User: The target is a Knr4/Smi1-like domain-containing protein.

Target sequence: MEQTKQQIERFLKKIAQKFPTTEAPTTMTDIHLRVSQFSGDLMAFNDEGEEITRCVVEEWIENNDNNFNENITALLRAEALNLKDVIDGLGIMKPYSLVLEDEEGENIAELYVADDDTIIAGDELLPGLEEDLDEFLKKLLP

Starting minibinder: SSRGRVVISLNGTVPRGAQLVGDLIFIRARIFASPEEAERIAALIIEKAEKRAREVGYRLEILRIKVERRKNGISVYSLIFRLIKLEQ

Computed backbone of the complex, before any changes:
């Protein structure tokens, strides 16, 4: 468990090295995590399916726990929160997610959402969204 | 469980450097919302961007519309537009 947390934290920091902090990021991608319950690989991919980095989590090698996906989801969520400042600082245009996927790329769980809260609405459109868009566009295209 | 909020981010950039020819502006948008709300917001952004572009002499080119649906019921839209200043 302690070794596993350290392995995951090192992995997340390696992702951050690939996306250095920048003042106005233009890169648009989520970070897609995949885990092999056989090999113990923890892998990260961008939206285009390109591998960002990987590591081996020894505790996960040939792990036959019936609740494996649920357990790693909780652990990865906890470690993402533990490293919130590192993840929030990636040079990726917010909002973006860390997501857990199966080996086929099907979504299992949302692990973390990095956002700026620049425009936030509940379950419906915010009042004033059209005006905010008009203001943004006038500023960009005077 | 799904998030109960809508998150929208818009970013506009003007590329720098002598290697670029013409006036190029990029608009990037990312939308996290329910499928119906995300679609409406994306359509609104496109409509407003096209209208403003026409008003000030630009042509809008859509470079990317990507939609991914998550199991928690959230749709994620990624939009990239290029704006090219029209010359007479």
């Amino acid at each position: 468990m302690e070794q596993t947390k350290q392995q995951i934290e090192r992995f997340l920091k390696k992702i951050a090295q690939k996306f250095p902090t920048t003042e106005a990021p233009t890169t648009m991608t989520d970070i897609h995590l995949r885990v092999s319950q056989f090999s113990g690989d923890l892998m990260a991919f961008n939206d285009e399916g390109e591998e960002i980095t990987r590591c081996v989590v020894e505790e996960w090698i040939e792990n036959n726990d019936n609740n494996f996906n649920e357990n790693i989801t909780a652990l990865l969520r906890a470690e993402a929160l533990n490293l919130k400042d590192v993840i929030d600082g990636l040079g990726i245009m917010k909002p973006y997610s860390l997501v857990l996927e199966d080996e086929e790329g099907e979504n299992i769980a949302e692990l973390y959402v990095a956002d700026d809260d620049t425009i936030i609405a509940g379950d419906e459109l915010l009042p004033g969204l059209e005006e905010d868009l008009d203001e943004f566009l006038k500023k960009l295209l005077p | 469980s799904s998030r109960g909020r809508v998150v929208i981010s818009l970013n506009g950039t003007v590329p720098r450097g002598a290697q670029l020819v013409g006036d190029l502006i990029f608009i990037r948008a990312r939308i996290f919302a329910s499928p119906e709300e995300a679609e409406r917001i994306a359509a609104l952004i496109i409509e407003k961007a096209e209208k403003r572009a026409r008003e000030v002499g630009y042509r809008l080119e859509i470079l990317r519309i990507k939609v991914e649906r998550r199991k928690n019921g959230i749709s994620v839209y990624s939009l990239i537009f290029r704006l090219i200043k029209l010359e007479q």

Expert: Every structure here is a prediction, and each effect on binding comes from computation rather than experiment.

User: The first trial is L44R/R64L/R70E. Binder helix residue L44 packs against target L129, E130 and L133. On a binder strand, R64 forms a salt bridge with target E48, and R70 with target D30 and E110. What happens?

Expert: The combination is predicted to be highly damaging, and the start remains the current lead. No reliable pose emerges. Putting charge against leucines and removing positive charge near acids could both contribute.

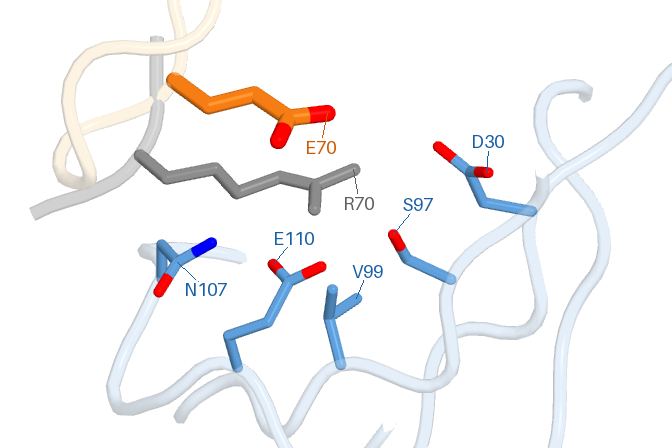
R70E near target D30, V99 and E110, with the old side chain gray, the new one orange and target residues blue. In every panel, a dashed line is a polar contact in that particular model; the text counts only contacts that most of the models share.

User: What about L10G/K71P/N72S, all in binder loops? L10 packs against target L133 and F136, K71 hydrogen-bonds to target N107's backbone, and N72 grazes target E110.

Expert: This set is predicted to be advantageous and becomes the current lead. P71 rests against target N107, while G10 and S72 make no lasting contact. The pose shifts, bringing binder A18 onto target F136 and L140. That rearrangement may explain the gain, but no single mutation can be credited.

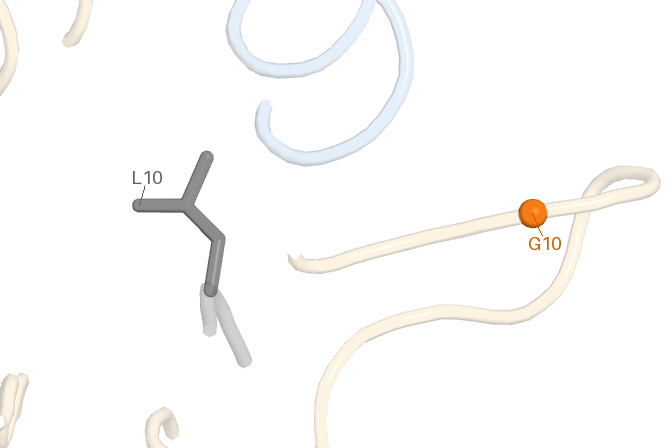
L10G, with the old binder overlaid on the new pose.

User: Next is G12R. This loop glycine only brushes target K139.

Expert: The mutation is predicted to be advantageous and joins the current lead. R12 forms a salt bridge with target D132, hydrogen-bonds to target P127's backbone and lies against target L126 and G128. Binder V14, P15 and R16 gain contacts too, so the long, positive side chain probably anchors the loop.

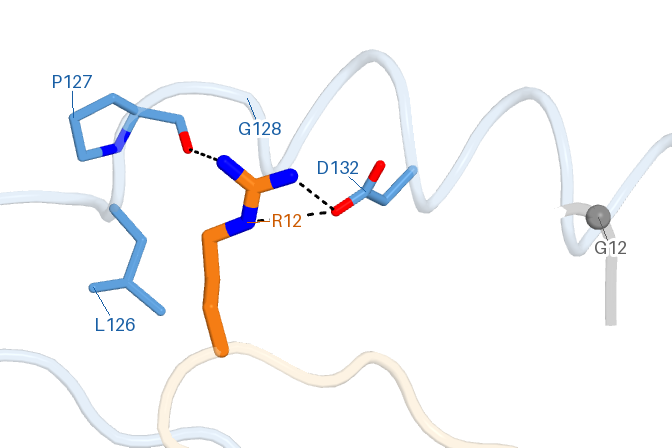
G12R beside target L126, P127, G128 and D132.

User: And R52S? In the binder helix, R52 lies along target L137, K138 and L141 and hydrogen-bonds to L141's backbone.

Expert: It is predicted to be damaging, so R52 stays. Serine hardly reaches those residues, and is probably too short to replace either arginine's packing or its hydrogen bond.

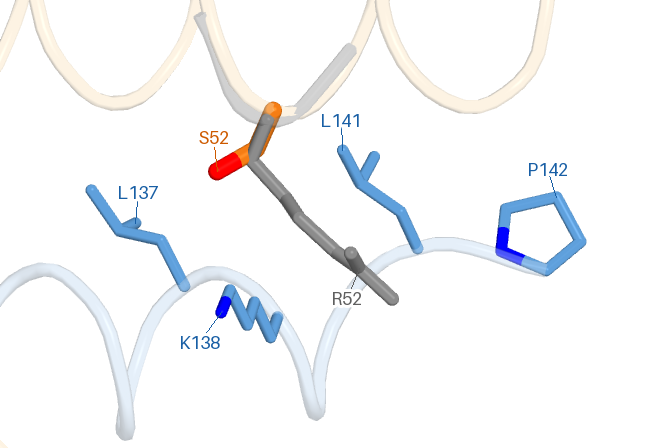
R52S beside target L137, K138, L141 and P142.

User: How does A18S fare? This strand alanine sits against target F136 and L140.

Expert: Small as it is, the change is predicted to be severely damaging. S18 holds no steady contact, the pose moves, and binder R12, V14 and P15 lose contacts. A hydroxyl likely suits this hydrophobic spot poorly.

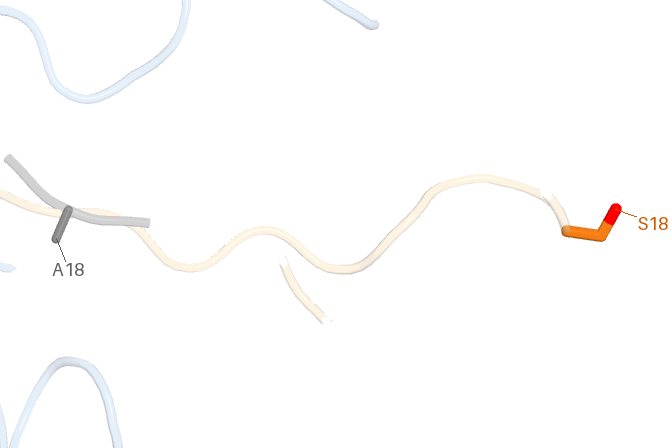
A18S, with the old binder overlaid on the new pose.

User: Consider T13M/G17S/A53K. In the binder loop, T13 hydrogen-bonds to the backbone of target D117 and T118, and G17 skims target M93, K94, P95 and D117. Helix residue A53 grazes target L141.

Expert: Together they are predicted to be very damaging and are dropped. M13 packs against target L129, S17 bonds to target K94's backbone, and K53 reaches target L141 and P142. However, T13's hydrogen bonds disappear, as does binder R16's backbone bond to target D117, which may outweigh the additions.

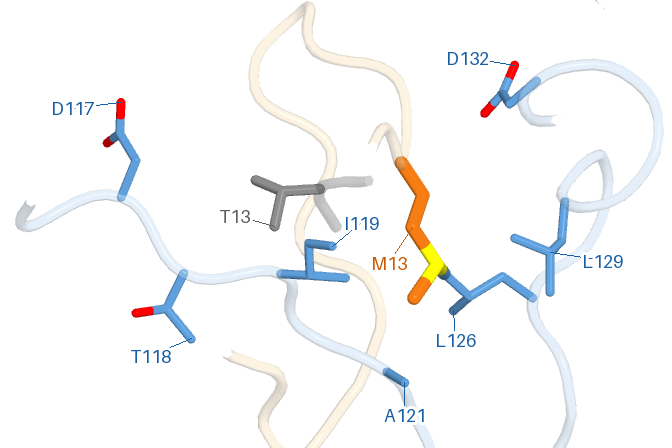
T13M near target D117, T118 and L129.

User: What does S9K do? This loop serine has no stable target contact.

Expert: It is predicted to be tolerated, with essentially no change, and the current lead keeps S9. Lysine finds no steady partner either, which probably explains the indifference.

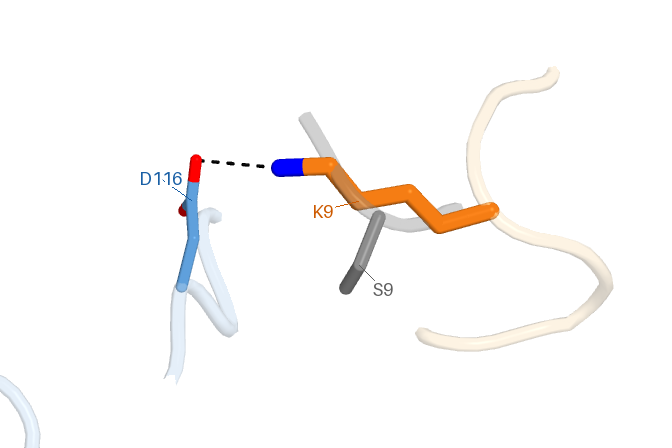
S9K near target D116.

User: Now A53M alone, at the helix alanine that grazes target L141?

Expert: The prediction is that it is strongly damaging, so it is left out. M53 packs against target L137 and L141, but binder R12 loses its salt bridge to target D132, and binder A18 leaves target L140. The extra bulk may disturb how the binder sits.

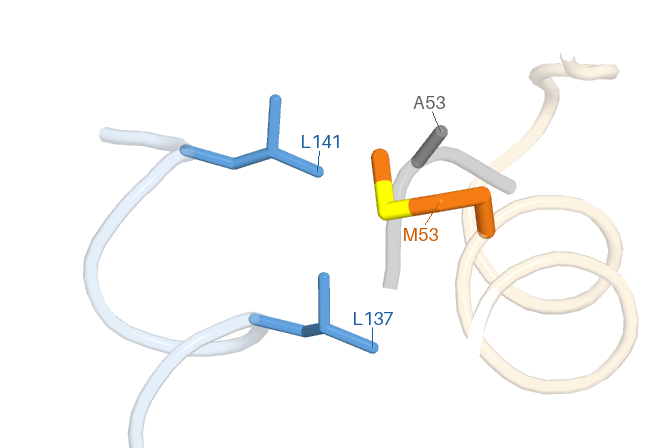
A53M beside target L137 and L141.

User: What about R28W? This strand arginine forms salt bridges with target D30 and D47 and packs against target M28, T29 and P95.

Expert: Tryptophan is predicted to be highly damaging, and R28 stays. W28 touches target M28 and M93 but cannot form salt bridges. The pose shifts and binder R12, V14 and P15 lose contacts, suggesting that the charge helps position the whole binder.

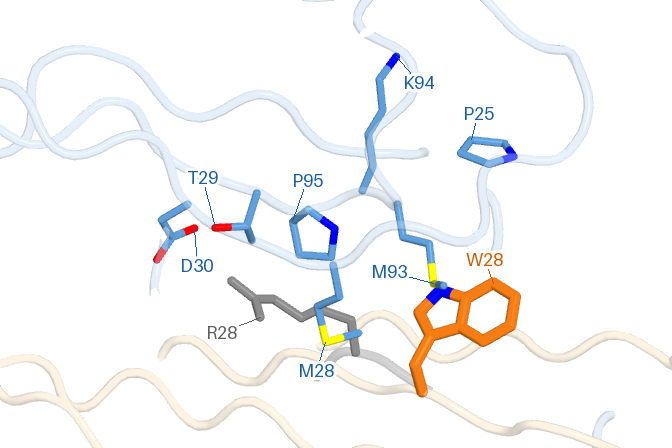
R28W near target M28, D30, M93 and P95.

User: Next is R30W/A33G/E68L. Binder strand residue R30 forms salt bridges with target E110 and D116, hydrogen-bonds to target T118 and pairs backbones with target I119. Loop residue A33 touches target A121, and strand residue E68 sits near the like charges of target D30, D47 and E101.

Expert: The trio is predicted to be damaging and is not kept. In a shifted pose, W30 packs against target P95, Y96, S97 and V113, G33 loses contact, and L68 barely reaches the target. Losing R30's polar network may cost more than relieving E68's repulsion saves.

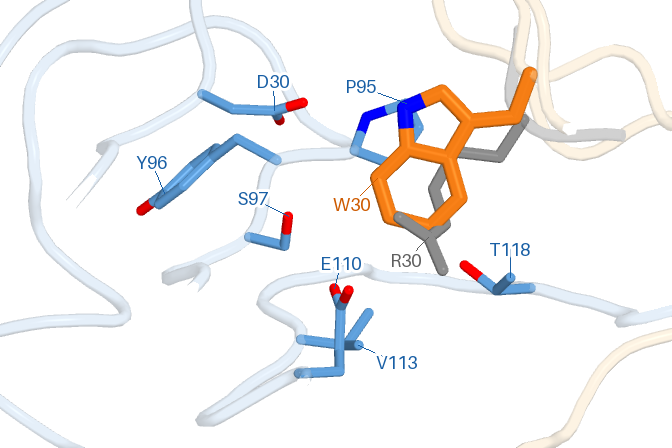
R30W near target P95, Y96, S97, E110 and V113.

User: And P71K/F81M? Binder loop residue P71 rests on target N107, while strand residue F81 has no steady contact.

Expert: This pair is predicted to be damaging, leaving the current lead unchanged. Neither new residue holds a target contact. Proline's rigidity or phenylalanine's role in the binder's fold might matter, but the contacts explain little.

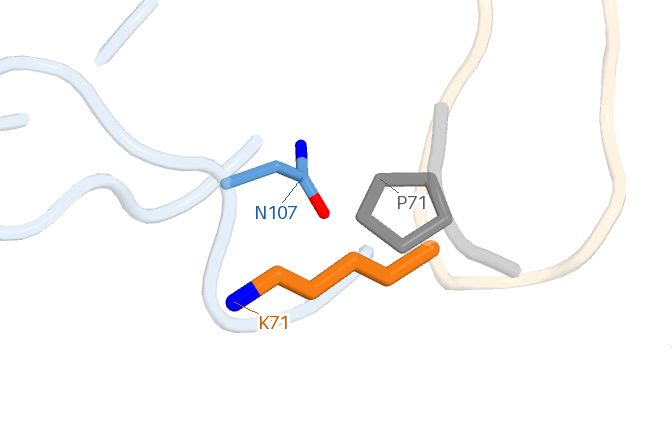
P71K near target N107.

User: How about T13S/V14S in the binder loop? T13 bonds to the backbone of target D117 and T118, and V14 packs against target D132, L133 and F136.

Expert: The two serines are predicted to be damaging and are discarded. S13 only brushes target T26, S14 has no stable partner, and the pose shifts, breaking binder R12's salt bridge. The branched side chains probably help seat this loop.

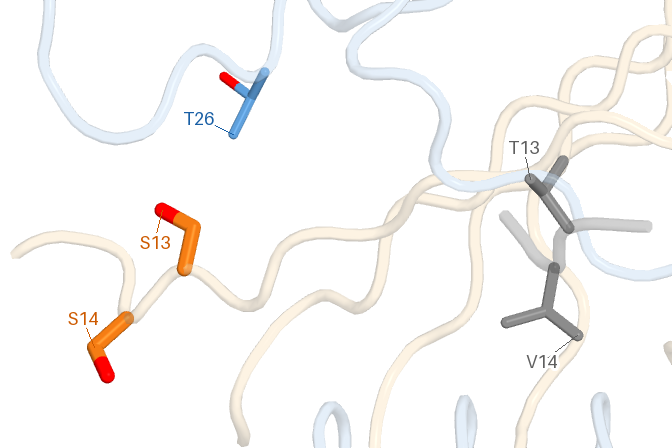
V14S and T13S, with target T26.

User: What of R30Y/A33L? Binder R30 again starts with its salt bridges to target E110 and D116, and A33 against target A121.

Expert: These are predicted to be severely damaging, so neither is kept. Y30 hydrogen-bonds to target D30 and S97, L33 finds no steady contact, and the pose moves. Neutral hydrogen bonds may be a poor substitute for arginine's network, though A33L could share the blame.

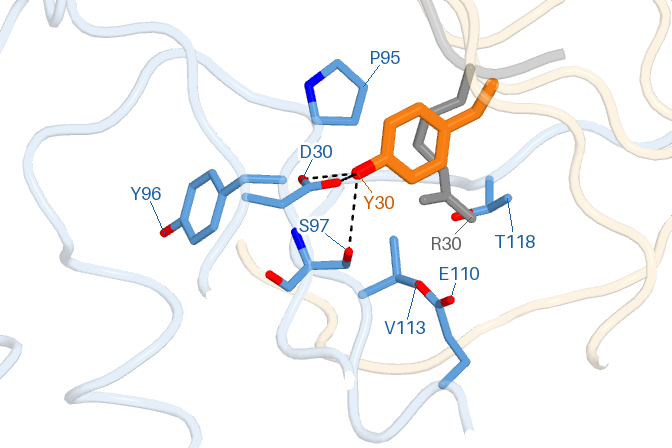
R30Y near target D30, S97, E110 and T118.

User: Then R12M/L20M/I25M? Binder R12 forms the loop's salt bridge to target D132, and strand residues L20 and I25 both touch target L141.

Expert: The three methionines are predicted to be very damaging and are rejected. M25 packs against target L140 and L141, but M20 loses contact and M12 merely grazes target L141 in an altered pose. Losing the loop's charged anchor is a plausible cause.

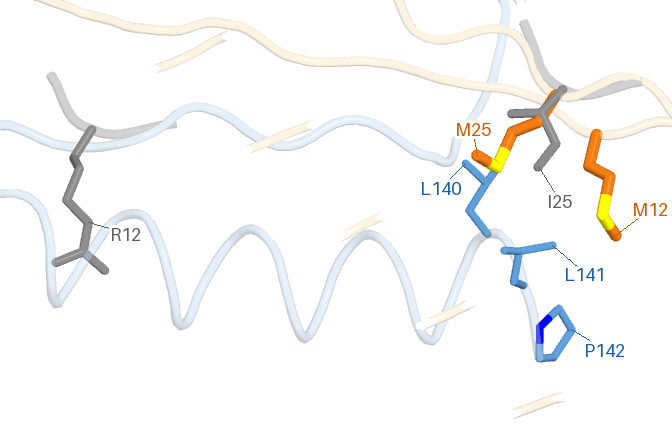
R12M and I25M, with target L140, L141 and P142.

User: What happens with R30Y/A53M/P71Y? Binder R30 pairs with target E110 and D116, A53 grazes target L141, and P71 touches target N107.

Expert: This set is predicted to be strongly damaging and is not adopted. Y30 bonds to target D30, M53 packs against target L141, and Y71 contacts target N107 and I108. Yet the pose shifts, and binder R12, R16 and position 30 lose their salt bridges. A53M is predicted to be damaging alone, so tyrosine need not be responsible.

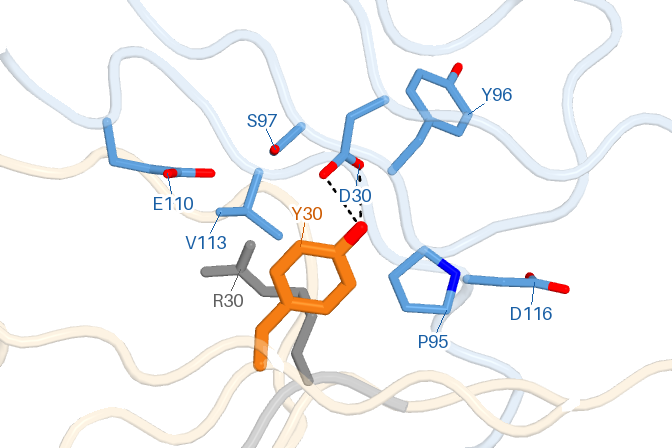
R30Y near target D30, P95, Y96, E110 and D116.

User: Next is I25V/E37M. Binder strand residue I25 touches target L141, and helix residue E37 packs against target L125 and hydrogen-bonds to its backbone.

Expert: The pair is predicted to be advantageous and becomes the current lead. V25 packs against target L140, while M37 spreads across target A121, D123, E124 and L125. A flexible, uncharged side chain probably suits this acidic loop better than glutamate, though I25V may also contribute.

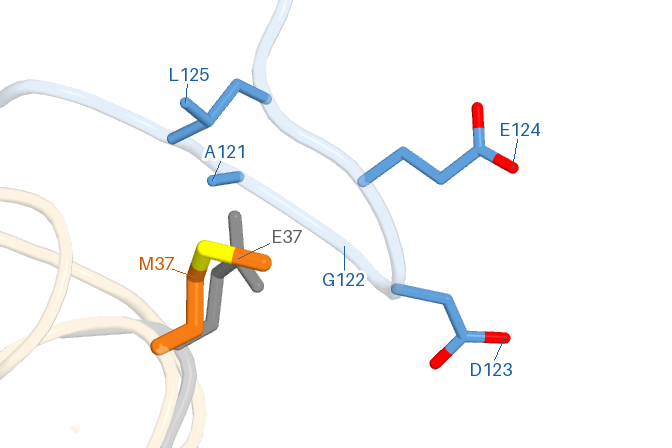
E37M beside target A121 through L125.

User: And M37E/P71K? Binder M37 lies across target A121, D123, E124 and L125, and P71 against target N107.

Expert: Restoring these starting residues is predicted to be damaging, so M37 and P71 stay. K71 makes a backbone hydrogen bond with target N107, but E37 only skims target A121 and G122. This fits a preference for methionine, although P71K also appears in an earlier unfavorable pair.

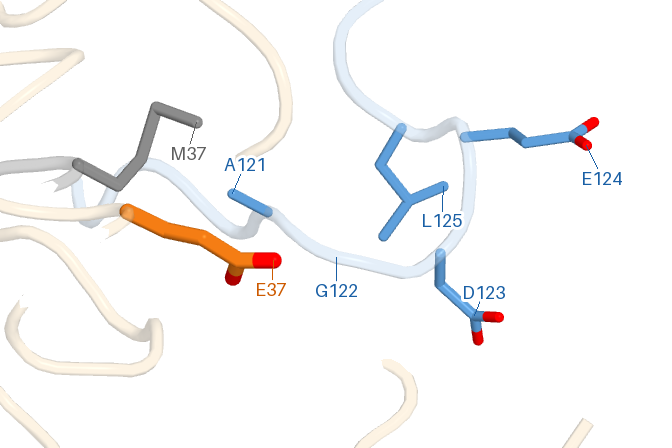
M37E beside target A121 through L125.

User: What about A53P, at the helix alanine that just reaches target L141?

Expert: Proline is predicted to be damaging, and A53 remains. P53 packs against target L141, but binder V25, R52 and L83 lose contacts with target L140, L137 and L141, respectively. Proline may distort the helix and, like methionine, unsettle its neighbors.

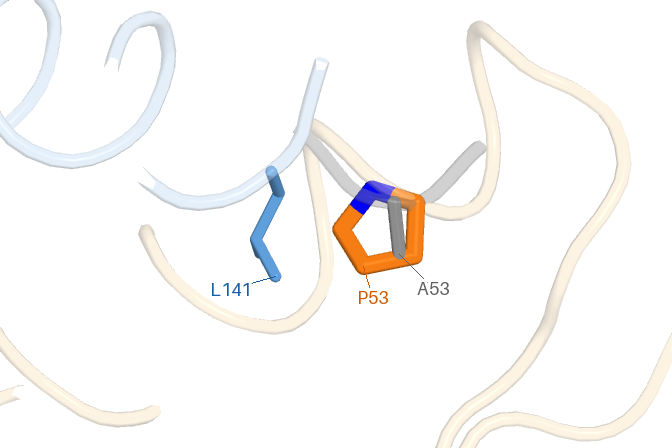
A53P beside target L141.

User: Which design is best overall?

Expert: The one carrying L10G/G12R/I25V/E37M/K71P/N72S, which is predicted to bind far better than the start and has a confidently modelled interface.

Final sequence: SSRGRVVISGNRTVPRGAQLVGDLVFIRARIFASPEMAERIAALIIEKAEKRAREVGYRLEILRIKVERRPSGISVYSLIFRLIKLEQ

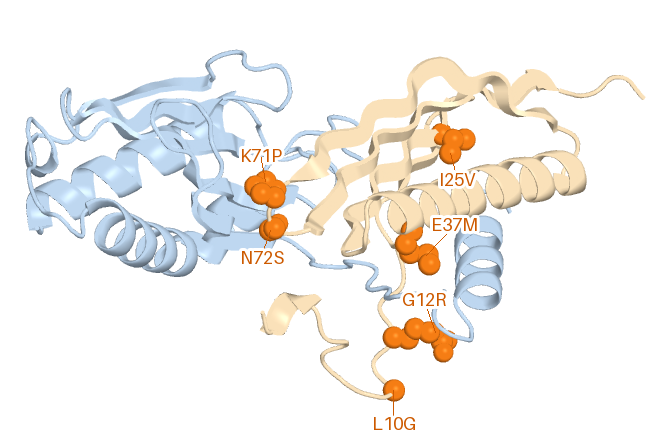
The final complex, with the target pale blue, the binder pale orange and side chains that differ from the start as orange spheres.

User: What does this target want from a binder?

Expert: The predictions favor positive side chains facing its acids: binder R12 at target D132, R28 at target D30 and D47, and R30 at target E110 and D116. The support is most direct for R12 and R28, each changed alone. Binder R16, K48 and R70 add salt bridges, and binder R30 and F32 pair backbones with target I119 and A121.

Along target L133, F136, L137, L140 and L141, the predictions favor snug nonpolar packing, with alanine at binder 18, branched residues such as L44 and V25, and the long reach of R52. Binder 53 does best as alanine. T13, V14, M37 and P71 also appear useful, though that evidence comes from combined mutations, while position 9 accepts serine or lysine.

The predictions argue against trading the arginines for aromatic or short residues, putting a hydroxyl at binder 18, or placing bulk or proline at binder 53. A new local contact often fails to pay off when the binder's loop from R12 to R16 loses its hold.